Target, a heavy metal transport/detoxification protein from Thermotogae: MKIWIDGMSCEHCRKRVERQLEMLEEVRKVSVDLDSGIAFLSGAGLTPDRIVEAIKNAGYEVKEIEED

Starting nanobody binder, numbered sequentially along its chain: QVQLQESGGGLVQAGGSLRLSCAASGRTLSFFNVGWFRQAPGKEREFVAAILAVRNPTKYVDSVKGRFTISRDNSKNTVYLEMNSLKPEDTAVYYCGARRYTKDVSEVETRYDYWGQGTQVTVSS

Here is the predicted structure of the unmutated complex.
Amino acid sequence: MKIWIDGMSCEHCRKRVERQLEMLEEVRKVSVDLDSGIAFLSGAGLTPDRIVEAIKNAGYEVKEIEED
Amino acid sequence: QVQLQESGGGLVQAGGSLRLSCAASGRTLSFFNVGWFRQAPGKEREFVAAILAVRNPTKYVDSVKGRFTISRDNSKNTVYLEMNSLKPEDTAVYYCGARRYTKDVSEVETRYDYWGQGTQVTVSS
Repeated sequence: MKIWIDGMSCEHCRKRVERQLEMLEEVRKVSVDLDSGIAFLSGAGLTPDRIVEAIKNAGYEVKEIEED
Repeated sequence: QVQLQESGGGLVQAGGSLRLSCAASGRTLSFFNVGWFRQAPGKEREFVAAILAVRNPTKYVDSVKGRFTISRDNSKNTVYLEMNSLKPEDTAVYYCGARRYTKDVSEVETRYDYWGQGTQVTVSS
């Protein structure tokens, strides 16, 4: 799954997003690429509402979500 | 890939109601924005309604506002278009299209990546 994130410009930003996504029990793996602004994640029972909420709690906005 | 199948079309008298279904297989619609479009003979496919994946915001073309309702049921992997107070001008083949979630509604058919085969709606006077 790919998640395009607006406003993430620093290493602390990347770590905050990573931490918030990792707190979701349905998430297995997270990799956040700062240069592209894309979070890559895998898991089971993922929902768009919870992903968007986690990224908003980190202080950022979701532009797009591509499942797979 | 996601496969889409429209159903629920048919012949109805003016003032009547129909509910269209857009059922998905191969993948869940829960991460997709879904739009309904329609095409009358000799015309271009036009936007009718859309529903976004996150929190289900909706948008309608002005000519159907107050008469049509789009909704999503993720447990059935299906999006619906409830059509009330139907008019002969609503006669068309209705298509559902899907695209990956974006924050903004798209009324442009080329922005949708997956399409059903369509269902015919005919409204007689």

The structures and changes in binding described here are all computed predictions, not measurements.

## Candidate 1

What happens when the binder changes from T to N at position 28 and Y to T at position 101?

Result: The predicted effect is negative, so the starting design remains the incumbent. Binder T28 only grazes target E67, whereas Y101 rests against target V62 and I65 and forms a backbone-to-backbone hydrogen bond with I65. The candidate cannot be placed reliably, but losing the aromatic ring is a plausible cost.

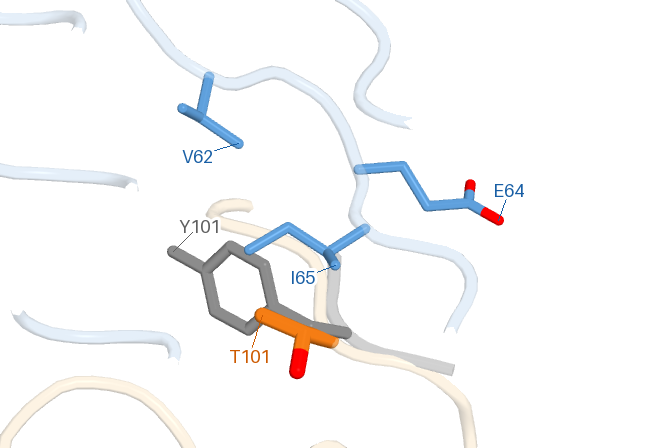
Y to T at position 101 near target V62, E64 and I65, with the old side chain gray, the new one orange and target residues blue. Only one of the repeated predictions is pictured each time, with dashes for its possible hydrogen bonds; the discussion ignores those that don't recur across predictions.

## Candidate 2

How does the binder fare with F to Q at position 31 and R to L at position 100?

Result: The pair is expected to hurt greatly. Binder F31 sits among target M1, L46, T47, P48, I51, I65 and E67, a largely nonpolar patch, while R100 forms salt bridges with target E64 and E66. No dependable pose emerges; losing either the ring or the charge could be responsible.

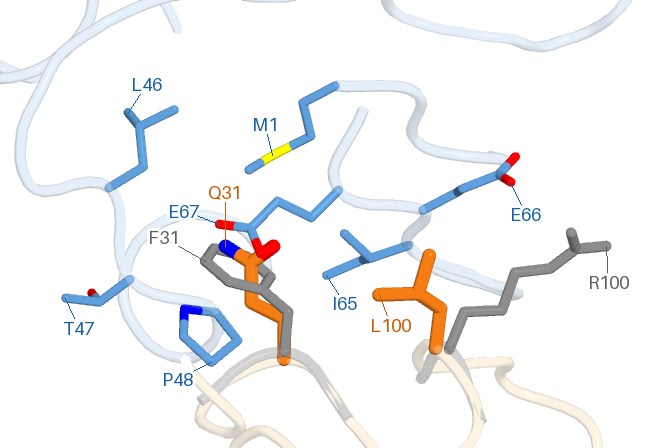
F to Q at position 31 and R to L at position 100, overlaid on the incumbent's pose near target P48, I65 and E66.

## Candidate 3

What follows from R to K at position 27, S to W at 30, A to L at 53 and R to L at 99?

Result: The predicted effect is strongly negative. Binder R27 hydrogen-bonds to the backbone of target E67 and pairs with the charge of D68, while the other three residues scarcely reach the target. With the new pose uncertain, no single cause stands out.

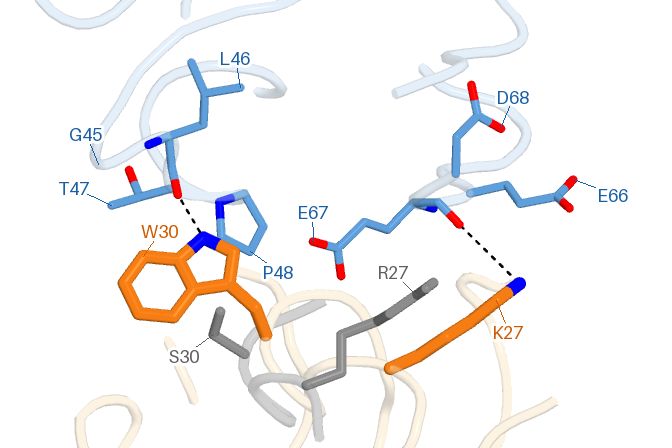
R to K at position 27 and S to W at position 30, near target P48, E67 and D68.

## Candidate 4

What do K to S at position 103 and V to I at position 105 do?

Result: They are expected to help, and both join the incumbent. Binder position 103 keeps its backbone hydrogen bond with target K63, and neither residue at 105 makes a lasting contact. The contacts leave the gain unexplained.

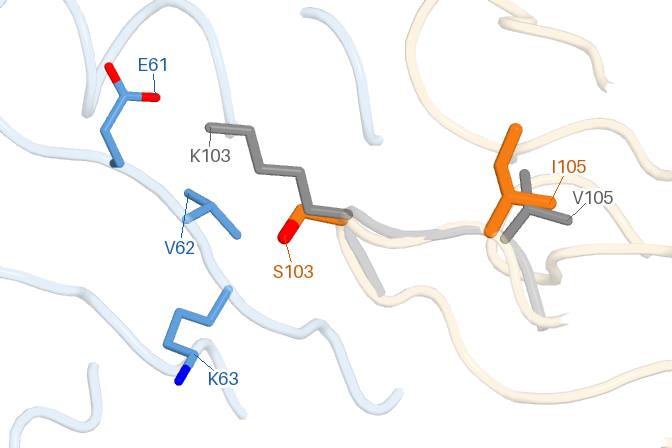
K to S at position 103 and V to I at position 105, with target E61, V62 and K63.

## Candidate 5

How do F to Y at position 31 and T to S at position 102 compare with the incumbent?

Result: The predicted effect is neutral, and neither is kept. Binder Y31 covers much the same patch and hydrogen-bonds to the backbone of target L46. Binder S102 settles against target E64, and R100 and Y101 gain contacts with target W4 and V62, respectively, for no net benefit.

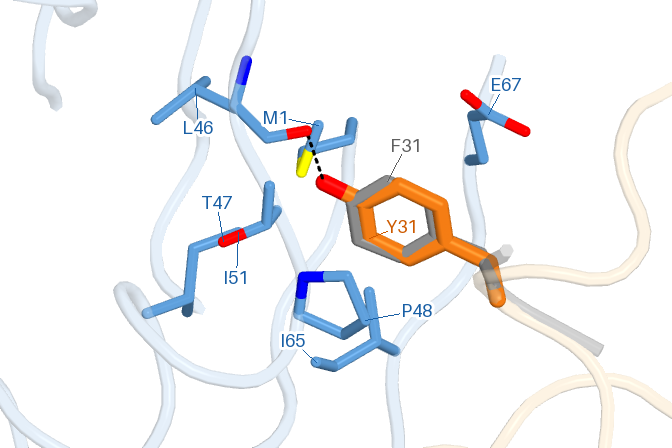
F to Y at position 31, among target M1, L46, P48 and I65.

## Candidate 6

What if F to Y at position 31 comes with N to D at position 33?

Result: This pairing is expected to hurt badly. Binder Y31 behaves as in candidate 5, so suspicion falls on D33. Neither residue at 33 steadily touches the target, but the new charge might disturb the binder's loop or be unfavorable near an acidic surface.

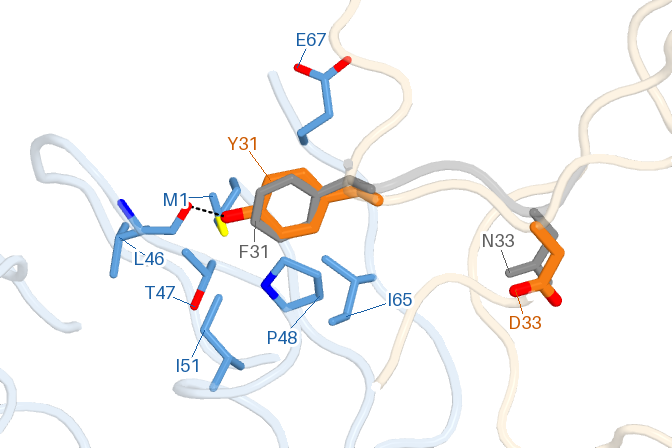
F to Y at position 31 and N to D at position 33, with target L46, P48 and E67.

## Candidate 7

What does S to L at position 103 do alone?

Result: Its predicted effect is negative. Binder L103 retains the backbone hydrogen bond with target K63 and also leans against that residue. A nonpolar side chain may be a poor match for this polar spot, despite the added contact.

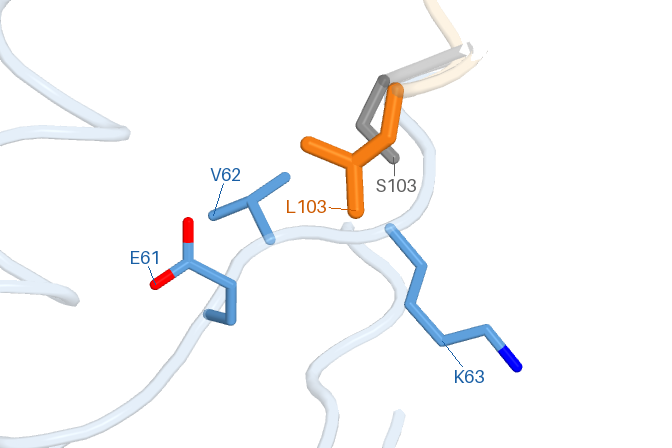
S to L at position 103, beside target E61, V62 and K63.

## Candidate 8

What comes of F to L at position 31 and R to K at position 100?

Result: They are expected to hurt severely, and the pose is unresolved. Both mutations preserve chemical class, but leucine may cover the patch around target P48 less fully, and lysine may span target E64 and E66 less readily than arginine.

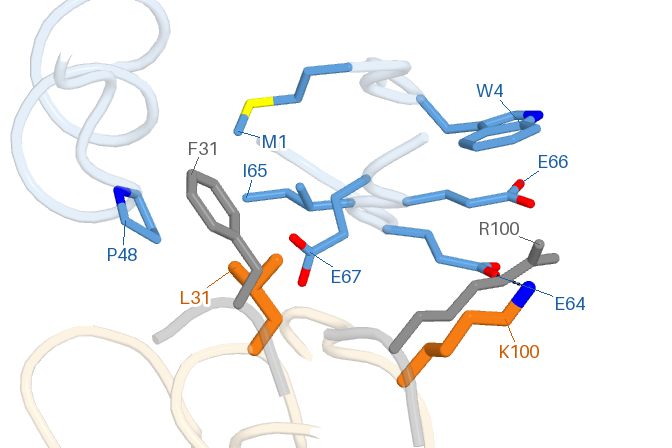
F to L at position 31 and R to K at position 100, near target P48, E64 and E66.

## Candidate 9

How does the binder respond to S to I at position 30, F to W at 31, R to H at 55 and R to H at 100?

Result: The predicted effect is positive, and all four are carried forward. Binder I30 rests on target P48, which serine only brushed. W31 covers the same patch as phenylalanine and adds a hydrogen bond to target E67, which also gains a salt bridge from binder R27.

Binder H100 trades arginine's salt bridges for a hydrogen bond to target E64 and contact along E64, I65 and E66. Binder H55 loses the backbone hydrogen bond to target D49. Fuller nonpolar contact may explain the gain, though no mutation can be credited individually.

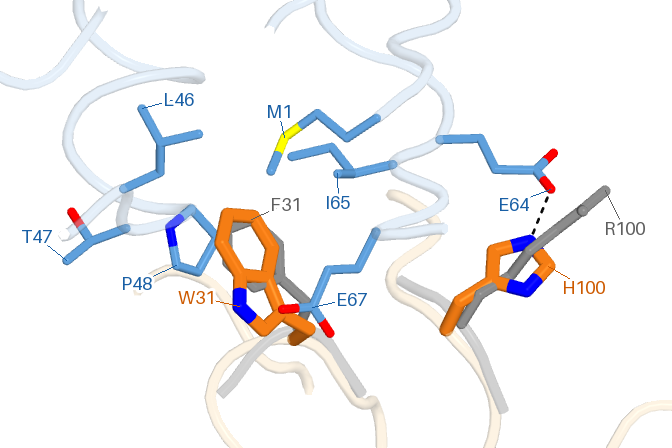
F to W at position 31 and R to H at position 100, near target P48, E64 and E67.

## Candidate 10

What is the effect of I to V at position 30, H to G at 55, H to R at 100 and Y to F at 101?

Result: The set is expected to hurt. Binder V30, G55 and F101 keep their predecessors' contacts. R100 regains salt bridges to target E64 and E66 but leaves I65, and binder W31 loses its hydrogen bond to target E67. The restored charge pairs apparently do not offset the other changes.

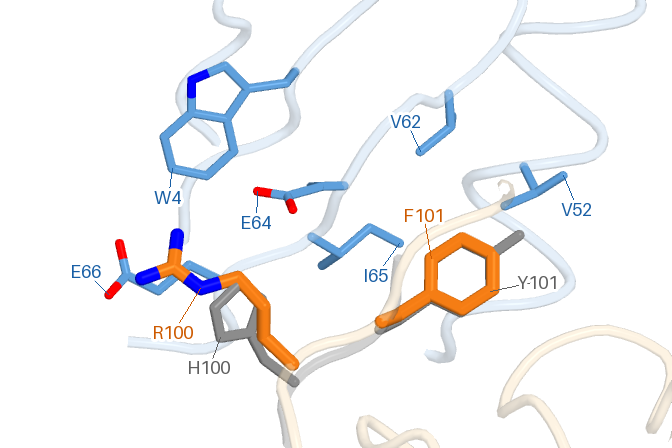
Y to F at position 101 and H to R at position 100, near target V62, E64, I65 and E66.

## Candidate 11

What does H to Y at position 100 do alone?

Result: It is expected to help, and Y100 enters the incumbent. The ring leaves target E64 and I65 to lie along E66 and E67, hydrogen-bonding to E67 as binder W31 gives up its own bond there. Binder H55 gains contact and a backbone hydrogen bond with target D49. Tyrosine's longer reach and hydroxyl may suit this acidic stretch.

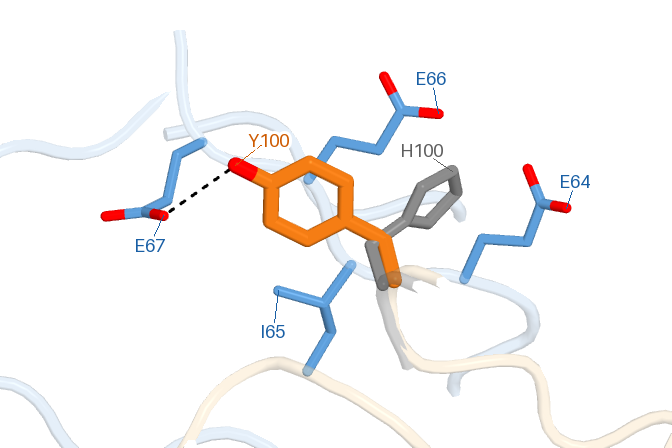
H to Y at position 100, alongside target E64 through E67.

## Candidate 12

How does S to R at position 103 fare?

Result: Little change is predicted, so S103 stays. Binder S103 hydrogen-bonds to the backbones of target V62 and K63. Arginine keeps only the backbone-to-backbone bond with K63, but lies against that residue and forms a salt bridge with target D6. The trade seems even, suggesting room for a long polar side chain.

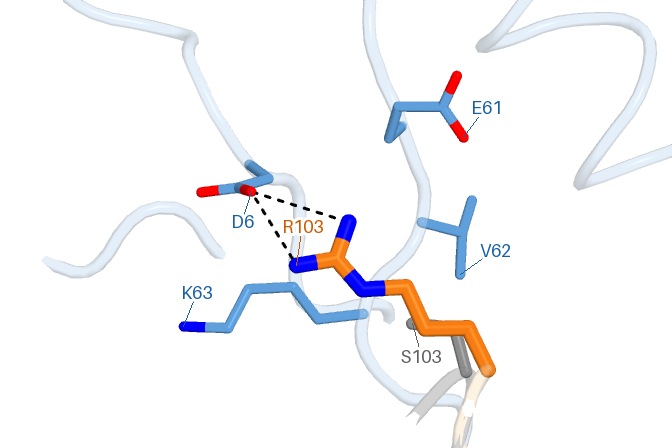
S to R at position 103, with target D6, V62 and K63.

## Candidate 13

What happens with T to W at position 102?

Result: The predicted effect is negative. Binder W102 presses against target K63 and E64, which threonine merely skimmed. Binder Y101 and S103 gain contacts with the same stretch, and D104 forms a salt bridge with target K63. These additions do not explain the loss, though the bulky ring might strain the loop.

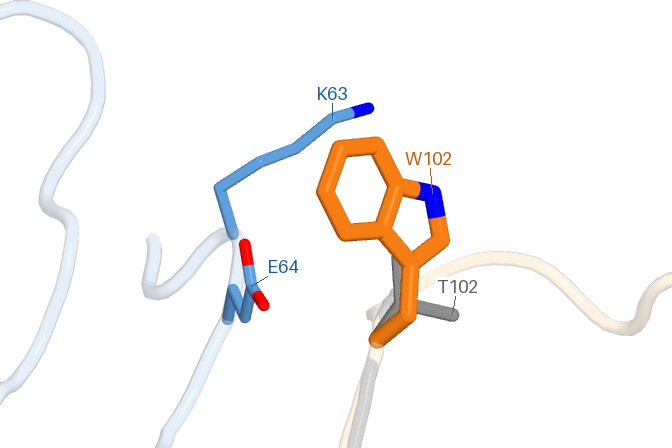
T to W at position 102, beside target K63 and E64.

## Candidate 14

What follows from I to L at position 30, A to K at 53, R to N at 99 and Y to R at 101?

Result: They are expected to hurt greatly, and no reliable pose is found. In the incumbent, I30 meets target P48, A53 lies at the fringe, R99 forms a salt bridge with target E64, and Y101 covers target V62 and I65. Removing that bridge and placing a charge against nonpolar residues are both plausible costs.

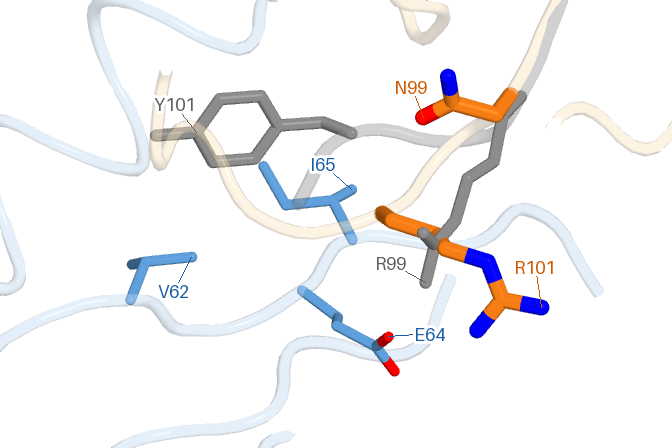
Y to R at position 101 and R to N at position 99, overlaid on the incumbent's pose near target V62, E64 and I65.

## Candidate 15

What do A to V at position 53 and T to S at position 102 do together?

Result: The predicted effect is strongly negative. Binder V53 now meets target P48, S102 stays peripheral, and Y101 gains contact with target V52 and E64. However, binder R27 and R99 lose their salt bridges, and H55 no longer rests against target D49. Since S102 appeared in neutral candidate 5, valine is the likelier cause, perhaps by shifting how the binder sits.

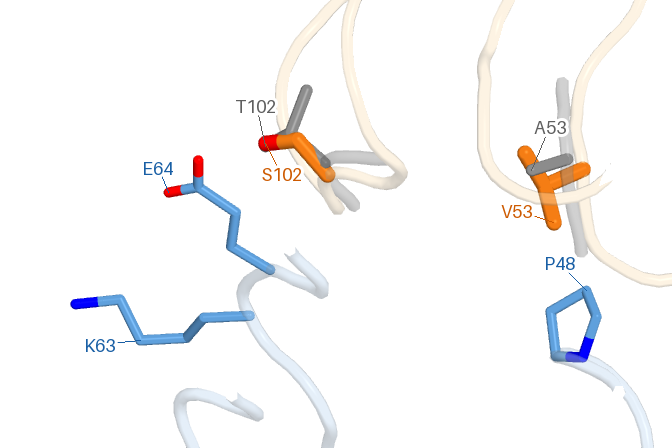
T to S at position 102 and A to V at position 53, with target P48, K63 and E64.

## Candidate 16

How does the binder fare with W to F at position 31, H to G at 55, Y to R at 100 and Y to F at 101?

Result: The combination is expected to hurt badly. Both phenylalanines keep the same partners, while binder G55 retains only the backbone hydrogen bond to target D49. Binder R100 exchanges contact with target E67 for salt bridges to E64 and E66. Reduced ring surface at 31, 55 and 100 may outweigh the added charge pairing.

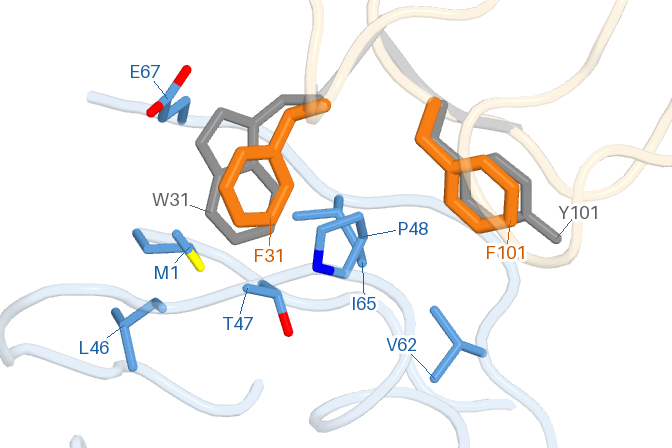
W to F at position 31 and Y to F at position 101, near target P48, V62 and I65.

## Candidate 17

What comes of I to F at position 30 and W to F at position 31?

Result: The predicted effect is negative. Binder F30 only grazes target L46 and P48, whereas isoleucine sat against P48, and F31 meets tryptophan's partners with a smaller ring. A looser fit may outweigh binder R27's added contact with target E67 and H55's new hydrogen bond to target D49.

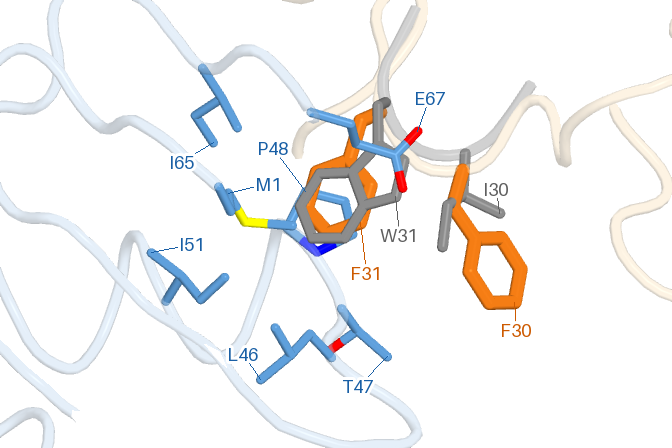
W to F at position 31 and I to F at position 30, near target L46, P48 and I51.

## Candidate 18

What happens with V to P at position 54 and Y to F at position 100?

Result: The pair is expected to hurt severely, and its placement is uncertain. In the incumbent, V54 contacts target V52 and Y100 hydrogen-bonds to target E67. Proline may reshape the loop and phenylalanine lacks the hydroxyl, but their effects cannot be separated.

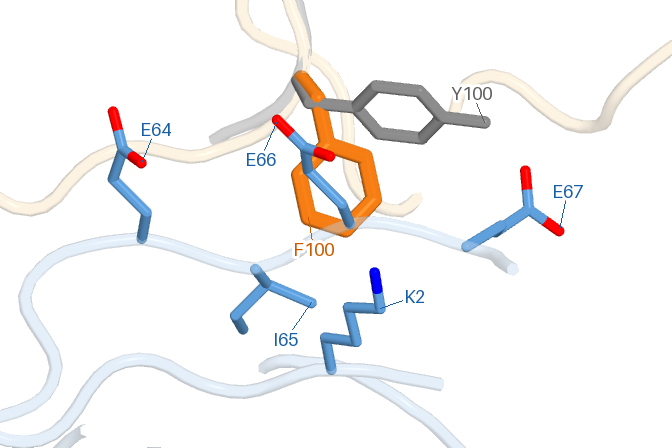
Y to F at position 100, overlaid on the incumbent's pose near target E66 and E67.

## What the predictions favor

The best design is candidate 11: QVQLQESGGGLVQAGGSLRLSCAASGRTLIWFNVGWFRQAPGKEREFVAAILAVHNPTKYVDSVKGRFTISRDNSKNTVYLEMNSLKPEDTAVYYCGARYYTSDISEVETRYDYWGQGTQVTVSS

It carries I30, W31, H55, Y100, S103 and I105, and is predicted to bind far better than the start, with a confidently modelled interface.

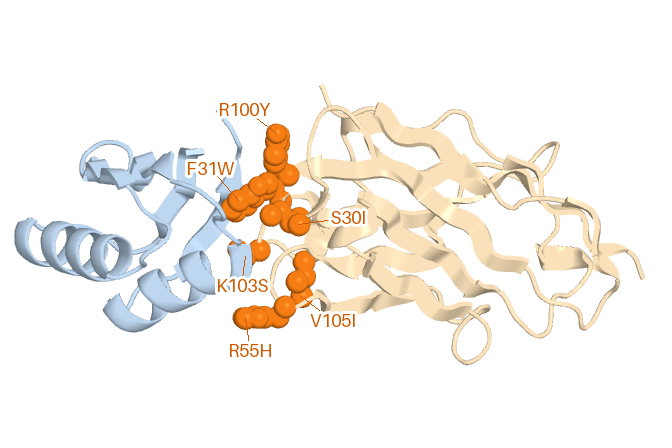
The final complex, with the target pale blue, the binder pale orange and side chains that differ from the start as orange spheres.

The predictions favor a large aromatic at binder position 31, over the patch around target P48, I51 and I65. Aliphatic I30 and V54 extend that coverage across target P48 and V52. Along target V62 to E67, they favor tyrosine at binder position 100, the only gain isolated to one mutation, then an aromatic at 101 and a polar residue such as serine or arginine at 103. The backbones of 101 and 103 pair with those of target I65 and K63. Binder R27 and R99 supply positive charge to target E67 and E64, while H55 meets target D49.

The predictions disfavor tryptophan at binder position 102 and leucine at 103, even though both add contacts. Less certainly, because the mutations came in groups, they also argue against enlarging A53, introducing aspartate at 33 or proline at 54, returning to arginine at 100, and removing the rings at 31 or 101.